Engineer: The target is a PIN family toxin component of a toxin-antitoxin system: MRIVLDTNAVVSALVWGGTPFKLVQAAVDGDLVLCTSPALLTELREVLTRGHLASRLEQRRSSVEEALLLYGALTIAVSPLSVPRVVPSDAEDDHVIAAAVAAEAVFLVSGDRHLLALGNHQGVRIVTPAEAVRLIAVG

The starting nanobody, numbered sequentially along its chain, is: QVQLVESGGGLVQAEGSLRLSCLVSGDVSTIVLIGWYRQAPGKQREFVARIILSYNIYYADSVRGRFTISKDNSKKTLYLQMGSLQPEDTAVYYCRLLSGGDYWGQGTQVTVSS

This is the structural model for those sequences.
Amino acid sequence: MRIVLDTNAVVSALVWGGTPFKLVQAAVDGDLVLCTSPALLTELREVLTRGHLASRLEQRRSSVEEALLLYGALTIAVSPLSVPRVVPSDAEDDHVIAAAVAAEAVFLVSGDRHLLALGNHQGVRIVTPAEAVRLIAVG
Amino acid sequence: QVQLVESGGGLVQAEGSLRLSCLVSGDVSTIVLIGWYRQAPGKQREFVARIILSYNIYYADSVRGRFTISKDNSKKTLYLQMGSLQPEDTAVYYCRLLSGGDYWGQGTQVTVSS
């Protein structure tokens, strides 16, 4: 089962240890495959290097580099040929949709209302982190 | 090349204790995950305990409160202190390391007799 996490879900997992971290641990155990793209990895690095997030990782005795190494080691990168406009309000959401389609992901995991409102896009089901955790547990 | 060598397994009575060690050797870069897994006969390998992103410790529900994972960075050694052992804990225990690559040890047998 291949899935894609939006950048906020990855930050929640790696910085705060929230519900999306259960998906990271499932990937560690081989229960699912996390997919990403060069654009999403670039966005993740930019977001994690913001002072408050970098400082939070240091408080947990971790680092931005460790978080990026973990996520990079657990993910398979796909390279979408194009990034169509799908979400008019947020061009960065277009990048995560393009990655999910290119990966042939079953789920795109996001808390973003605009992404969730799409429901399904080209066979990719868009779900919250909590929904994703519940759905992989049923499998 | 990275090598993981487990030791400390053996036969122990129920309610007993064992301490497993995993010696990490070779040219090891940043360690992002190190932990213990186990495999009982006829079962799939399962997670036991891990240290992820330096100091974040997680346990499987079946061992939480009975097992303690720790590491000694100066000795490049991972430990698993196992207490209140039950026959269901009988398995081969494996050390795992994620650091540029995904590495596994050869395993050490733990047998808990009733």

Analyst: All structures and binding effects here are a model's predictions, presumably reasonable guesses, and none is measured.

Engineer: What's the verdict on N56Q+L98I?

Analyst: Favourable: predicted binding improves, and this becomes the template. In CDR2, the longer Q56 keeps the hydrogen bond to target R60 and adds backbone bonding and packing there. In CDR3, L98 rested on target A73, while I98 only grazes A73 and L74. Position 56 looks the likelier contributor, though neither swap is isolated.

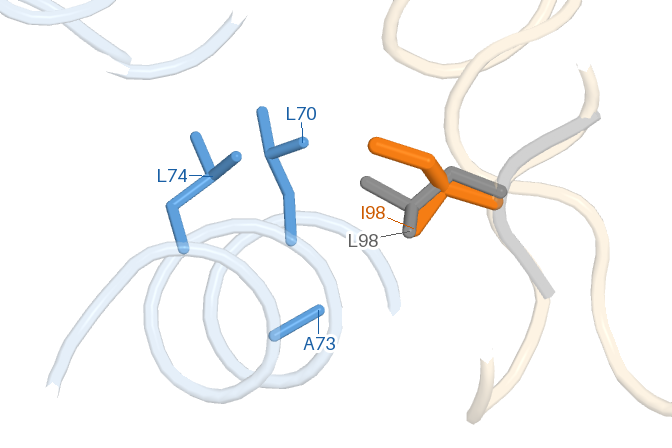
L98I beside target L70, A73 and L74, with the old side chain gray, the new orange and target residues blue. Throughout, dashed lines are the polar contacts of just the one model drawn; some don't hold up in repeat predictions, and the text doesn't count them.

Engineer: Should R50M+Y55D+R96W+I98Y go into the affinity-maturation round?

Analyst: No; predicted binding falls sharply, and no reliable pose emerges. Methionine can't reproduce CDR2 R50's hydrogen bond to target Q25 or its salt bridge with D29. Binder R96's hold on target V28 is also at risk.

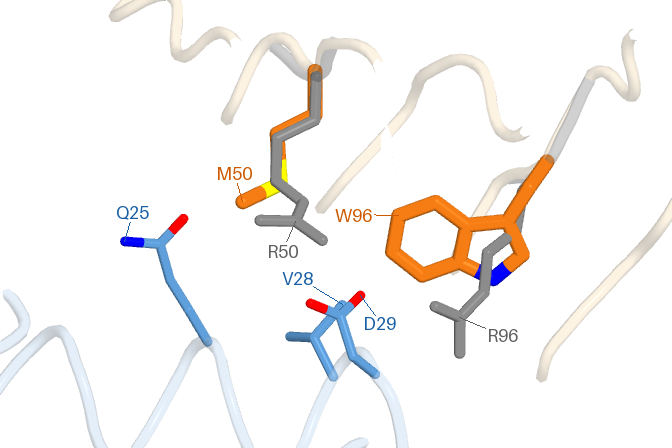
R50M and R96W near target Q25, V28 and D29, overlaid on the template's pose.

Engineer: If the binder carried L33D+S54T, would its binding get stronger?

Analyst: No, it's predicted to weaken greatly, with no dependable pose. CDR1's L33 lies against target V28, where a charge could be costly to bury. Threonine adds a branch where binder S54 hydrogen-bonds to target E66.

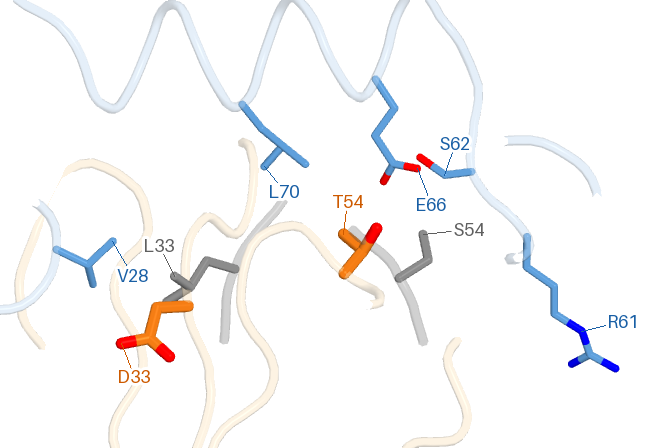
S54T and L33D with target V28, R61, E66 and L70.

Engineer: Does the L53N+S54D+Y55G+Y58H mutant outperform the template?

Analyst: No, it underperforms badly in the prediction, and its placement is uncertain. These CDR2 swaps shrink or polarise side chains that lay against target L70, R61 and F21. Binder D54 might also repel target E66.

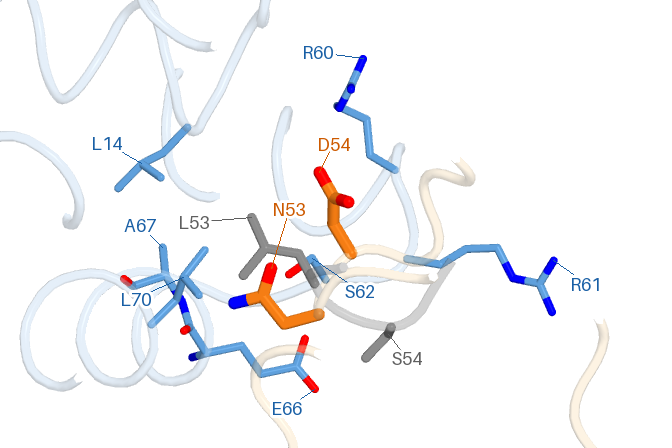
L53N and S54D near target R61, E66 and L70, overlaid on the template's pose.

Engineer: Is this binder improved by L33T+R50I+S54G+Y58I?

Analyst: It appears not; predicted binding worsens greatly and the pose shifts. Binder I58 reaches target F21, Q25 and V28, but the other new residues scarcely engage. The polar bonds from binder R50 and S54 vanish, and CDR1 slips off target L69.

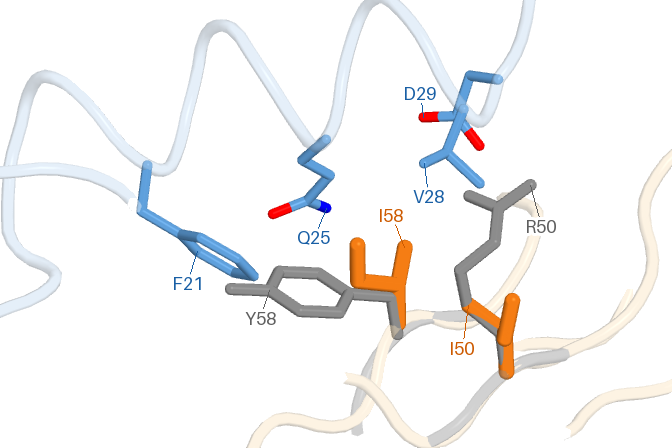
Y58I and R50I near target F21, Q25, V28 and D29, with the old binder overlaid on the new pose.

Engineer: Would V32M+Y55K likely compromise the binder's hold?

Analyst: Yes, severely, by the prediction, which finds no trustworthy pose. CDR1's compact V32 fits against target E66, L69 and L70, where methionine may be too long. Lysine puts a positive charge where binder Y55 met target R61.

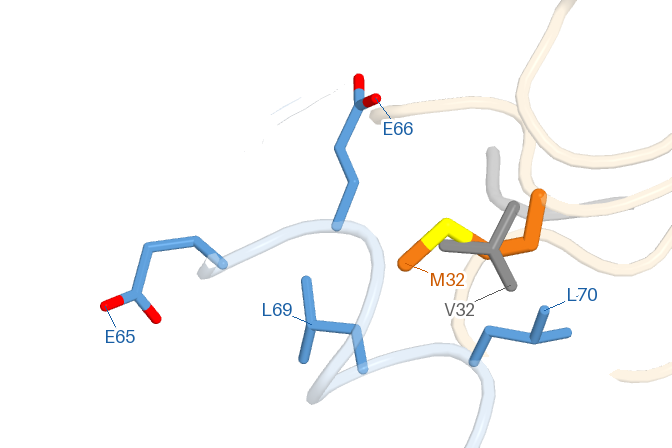
V32M beside target E66, L69 and L70.

Engineer: What's the verdict on Q56D+I98L?

Analyst: Unfavourable, with weaker predicted binding. Binder L98 regains target A73, and D56 forms a salt bridge with target R60 but gives up glutamine's backbone bond and packing. Charge pairing seems a poor trade here, perhaps because aspartate is costly to strip of water.

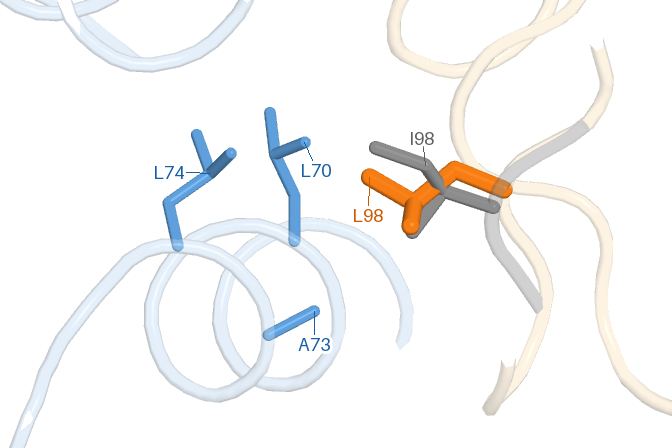
I98L beside target L70, A73 and L74.

Engineer: Should V32P+Q56F go into the maturation round?

Analyst: Optional; predicted binding is about the same, so the template stays. Binder F56 leaves target R60 for W16, G17 and F21, a patch suited to an aromatic ring. P32 keeps target E66 and L70 but loses L69, and binder S54's bond to E66 goes. Gains and losses may cancel.

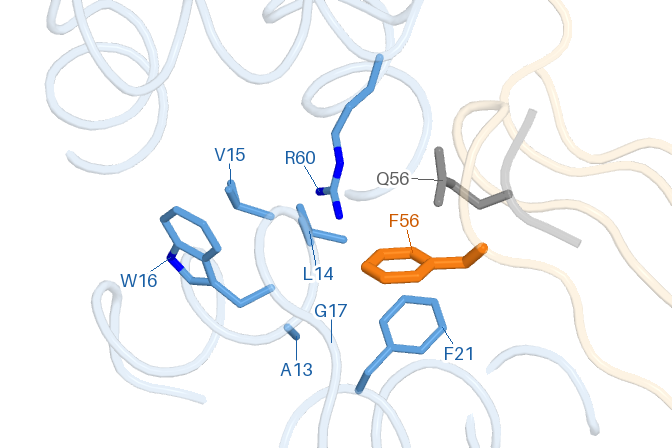
Q56F among target W16, G17, F21 and R60.

Engineer: With V32F+L53I+Y55M+Y58M, would binding get stronger?

Analyst: No, it's expected to weaken drastically, with no credible pose. All are hydrophobic, so shape may be the trouble: binder position 32 grows, 53 branches differently beside target L70, and 55 and 58 lose their rings.

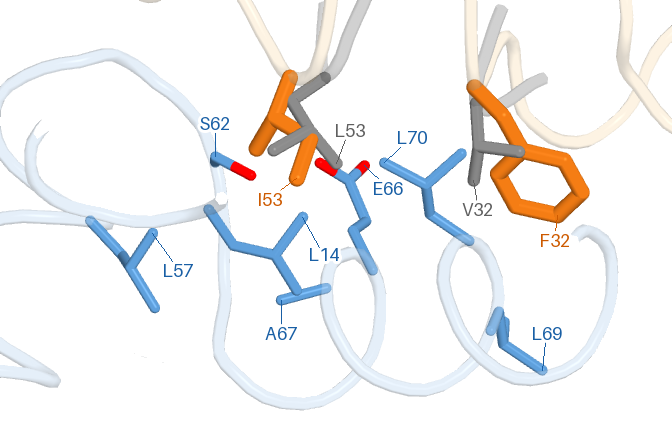
L53I and V32F near target E66, L69 and L70.

Engineer: Does Y55F+Q56F+Y58F outperform the template?

Analyst: No, they're predicted to perform alike, so nothing carries forward. Binder F55 moves from target R61 to R60 and S62, F56 covers L14, W16, G17 and F21, and F58 meets F21 and Q25. Lost hydrogen bonds from binder positions 54 and 56 may offset that packing.

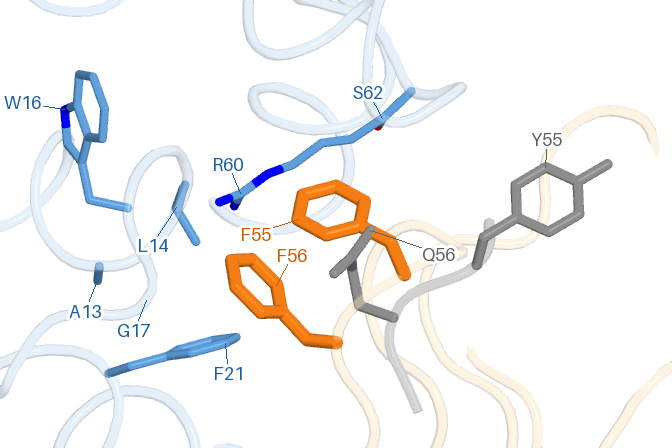
Q56F and Y55F with target L14, W16, F21, R60 and S62.

Engineer: Is the binder improved by L53F+Y55K+Y58R+R96S?

Analyst: It appears not; modelled binding is far worse and the pose unresolved. Positive charges replace rings beside target R61 and F21, and serine is probably too short for binder R96's bond to the target V28 backbone.

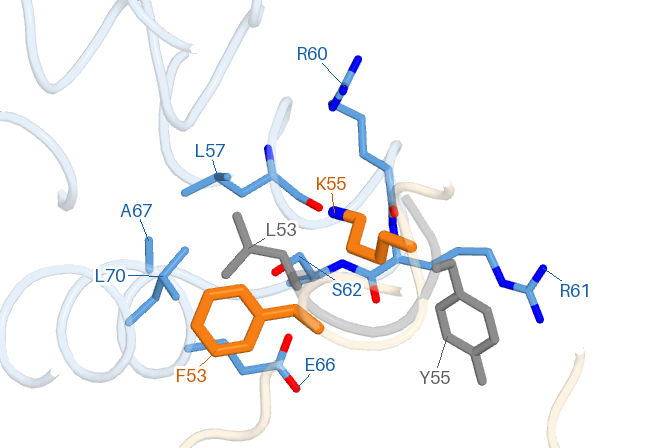
L53F and Y55K near target R61, E66 and L70, overlaid on the template's pose.

Engineer: Would Y58W+R96K+I98V compromise the hold?

Analyst: Yes, the predicted loss is large, though the swaps look conservative. Binder W58 still meets target F21, but K96 loses the backbone bond to target V28, and V98 only brushes L74. Binder S54, Y55 and Q56 also lose interactions, possibly because the larger ring nudges CDR2.

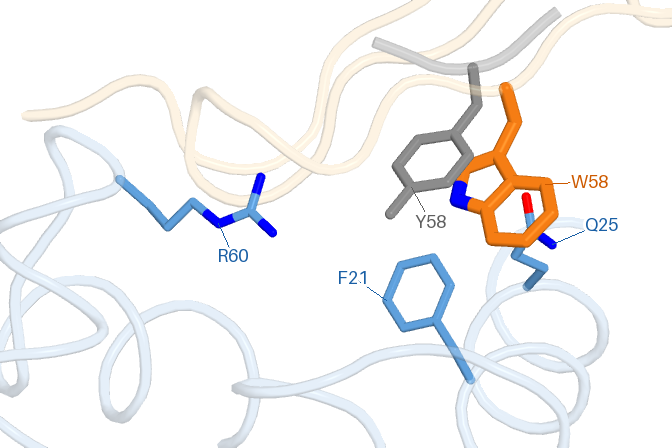
Y58W beside target F21, Q25 and R60.

Engineer: What's the verdict on L53F+Y55G+Y58K?

Analyst: Very unfavourable for predicted binding, with a different pose. Binder F53 settles among target L14, F21, V24, V28 and L70, and K58 pairs with D29, while G55 makes no lasting contact. These new contacts apparently can't replace the original arrangement.

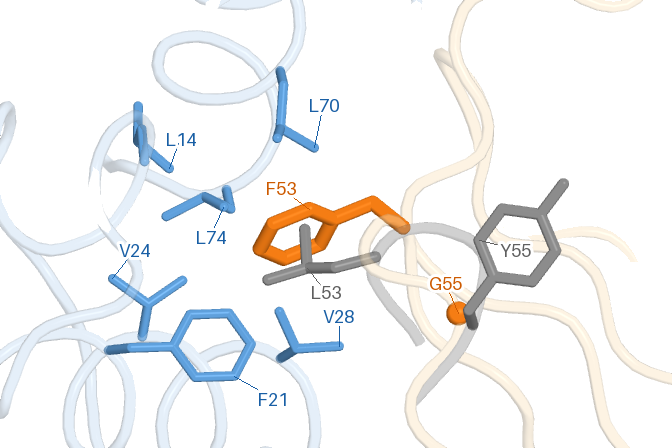
L53F and Y55G with target L14, F21, V28 and L70, the old binder overlaid on the new pose.

Engineer: Should V32P+S54N+Y55F+Q56F go into the maturation round?

Analyst: Yes; it boosts predicted binding and becomes the template. Binder F56 covers target L14, W16, G17, F21 and R60, F55 rests on R60, and P32 keeps valine's partners. N54 trades target E66 for the R60 and R61 backbone, while binder T30 now bonds to E66. The other swaps appeared in neutral mutants, so N54 may tip the balance, but it isn't isolated.

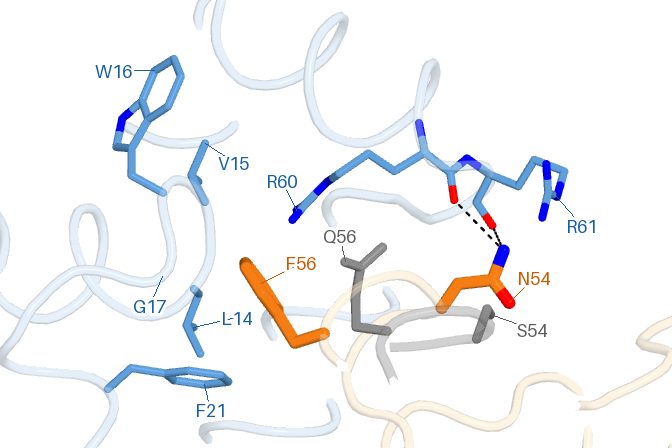
Q56F and S54N with target W16, F21, R60 and R61.

Engineer: With L53G+F55L, would binding get stronger?

Analyst: No, it's predicted to weaken a great deal. Binder L55 still engages target R60, but G53 abandons leucine's packing against target L14, E66, A67 and L70, probably leaving a cavity. Binder T30's bond to E66 goes too.

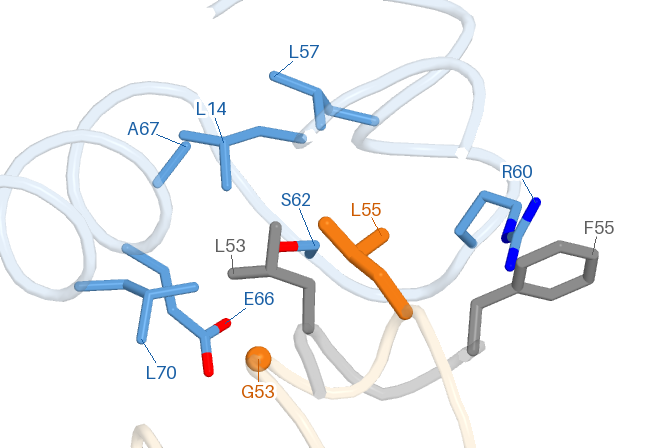
L53G and F55L near target L14, R60, A67 and L70.

Engineer: Does I31M+Y58F+G100L outperform the template?

Analyst: Yes, it's predicted to, and it becomes the template. In CDR3, L100 lies against target L69, which glycine hardly reached. Binder F58 keeps target F21 and Q25, and M31, like isoleucine, only skims E66. The added hydrophobic contact plausibly helps, even as binder N54 loses its bond to target R60.

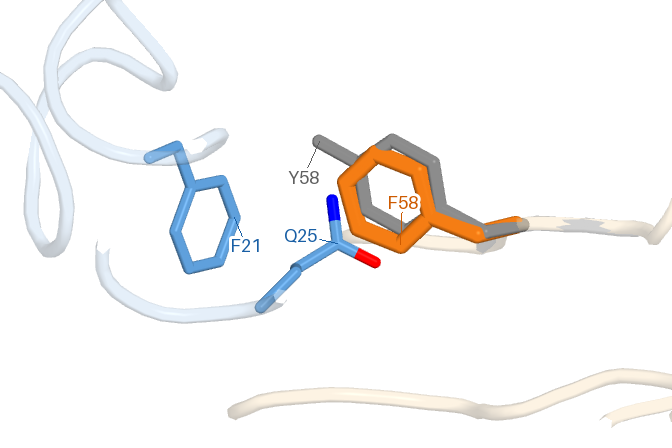
Y58F beside target F21 and Q25.

Engineer: Is the binder improved by P32R+L53K?

Analyst: It appears not; predicted binding drops steeply, leaving no convincing pose. Target E66 is nearby, but both binder positions also press on target L70, where long, charged side chains probably fit poorly.

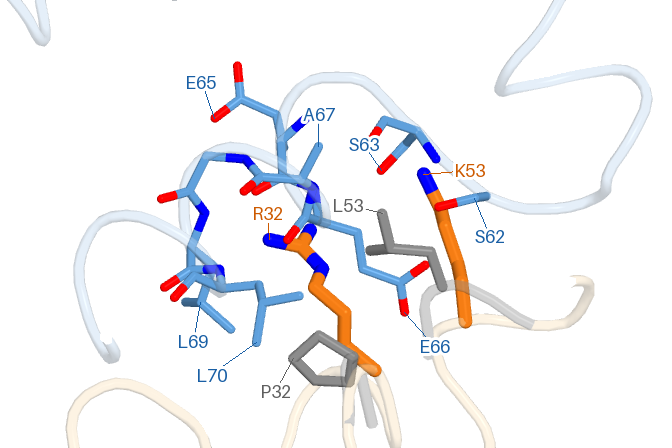
P32R and L53K near target E66, L69 and L70, overlaid on the template's pose.

Engineer: Would R50E+F55Y+L100F compromise the hold?

Analyst: Yes, heavily, according to the prediction. Binder E50 loses arginine's bonds to target Q25 and D29 and probably repels D29, which also loses its bond from framework Y37. Binder F100 makes only glancing contact with target L69. Y55 gains a bond to the target L14 backbone, apparently too little to compensate.

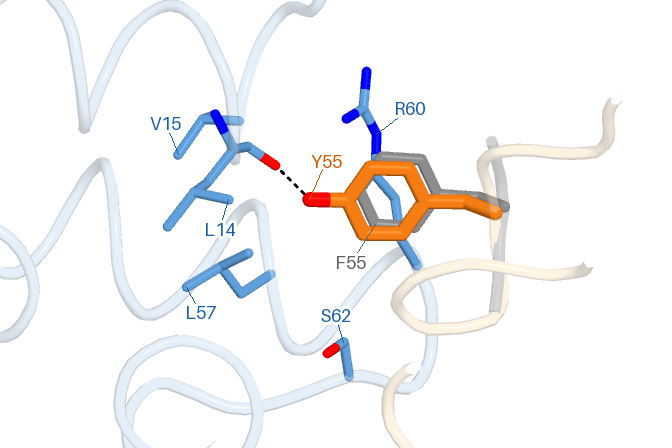
F55Y with target L14, L57, R60 and S62.

Engineer: Which design comes out best?

Analyst: The one carrying I31M+V32P+S54N+Y55F+N56F+Y58F+L98I+G100L, with a confidently modelled interface and far better predicted binding than the start: QVQLVESGGGLVQAEGSLRLSCLVSGDVSTMPLIGWYRQAPGKQREFVARIILNFFIFYADSVRGRFTISKDNSKKTLYLQMGSLQPEDTAVYYCRLISLGDYWGQGTQVTVSS

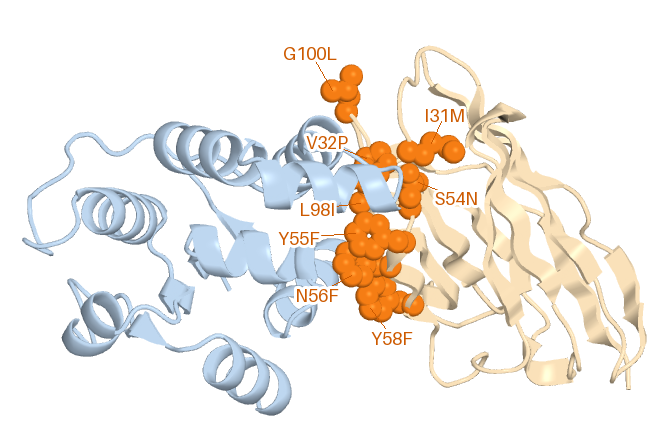
The final complex, with the target pale blue, the binder pale orange and changed side chains as orange spheres.

Engineer: What does this target want from a binder?

Analyst: The predictions favour hydrophobic packing flanked by polar anchors. CDR2 carries much of it: leucine at 53 against target L14 and L70, and phenylalanines at 55 on target R60, 56 on the W16 and F21 patch, and 58 on F21 and Q25. A compact proline or valine at 32, L33 and L100 cover target V28, L69 and L70.

The favoured anchors are binder R50 and Y37 on target D29, R96 on the V28 backbone, N54 on the R61 backbone and T30 on E66.

The predictions argue against replacing binder L33, R50, L53 or R96, enlarging 32, removing the rings at 55 or 58, or putting charges against the hydrophobic patches. These swaps always came with others, so each position's role remains an inference.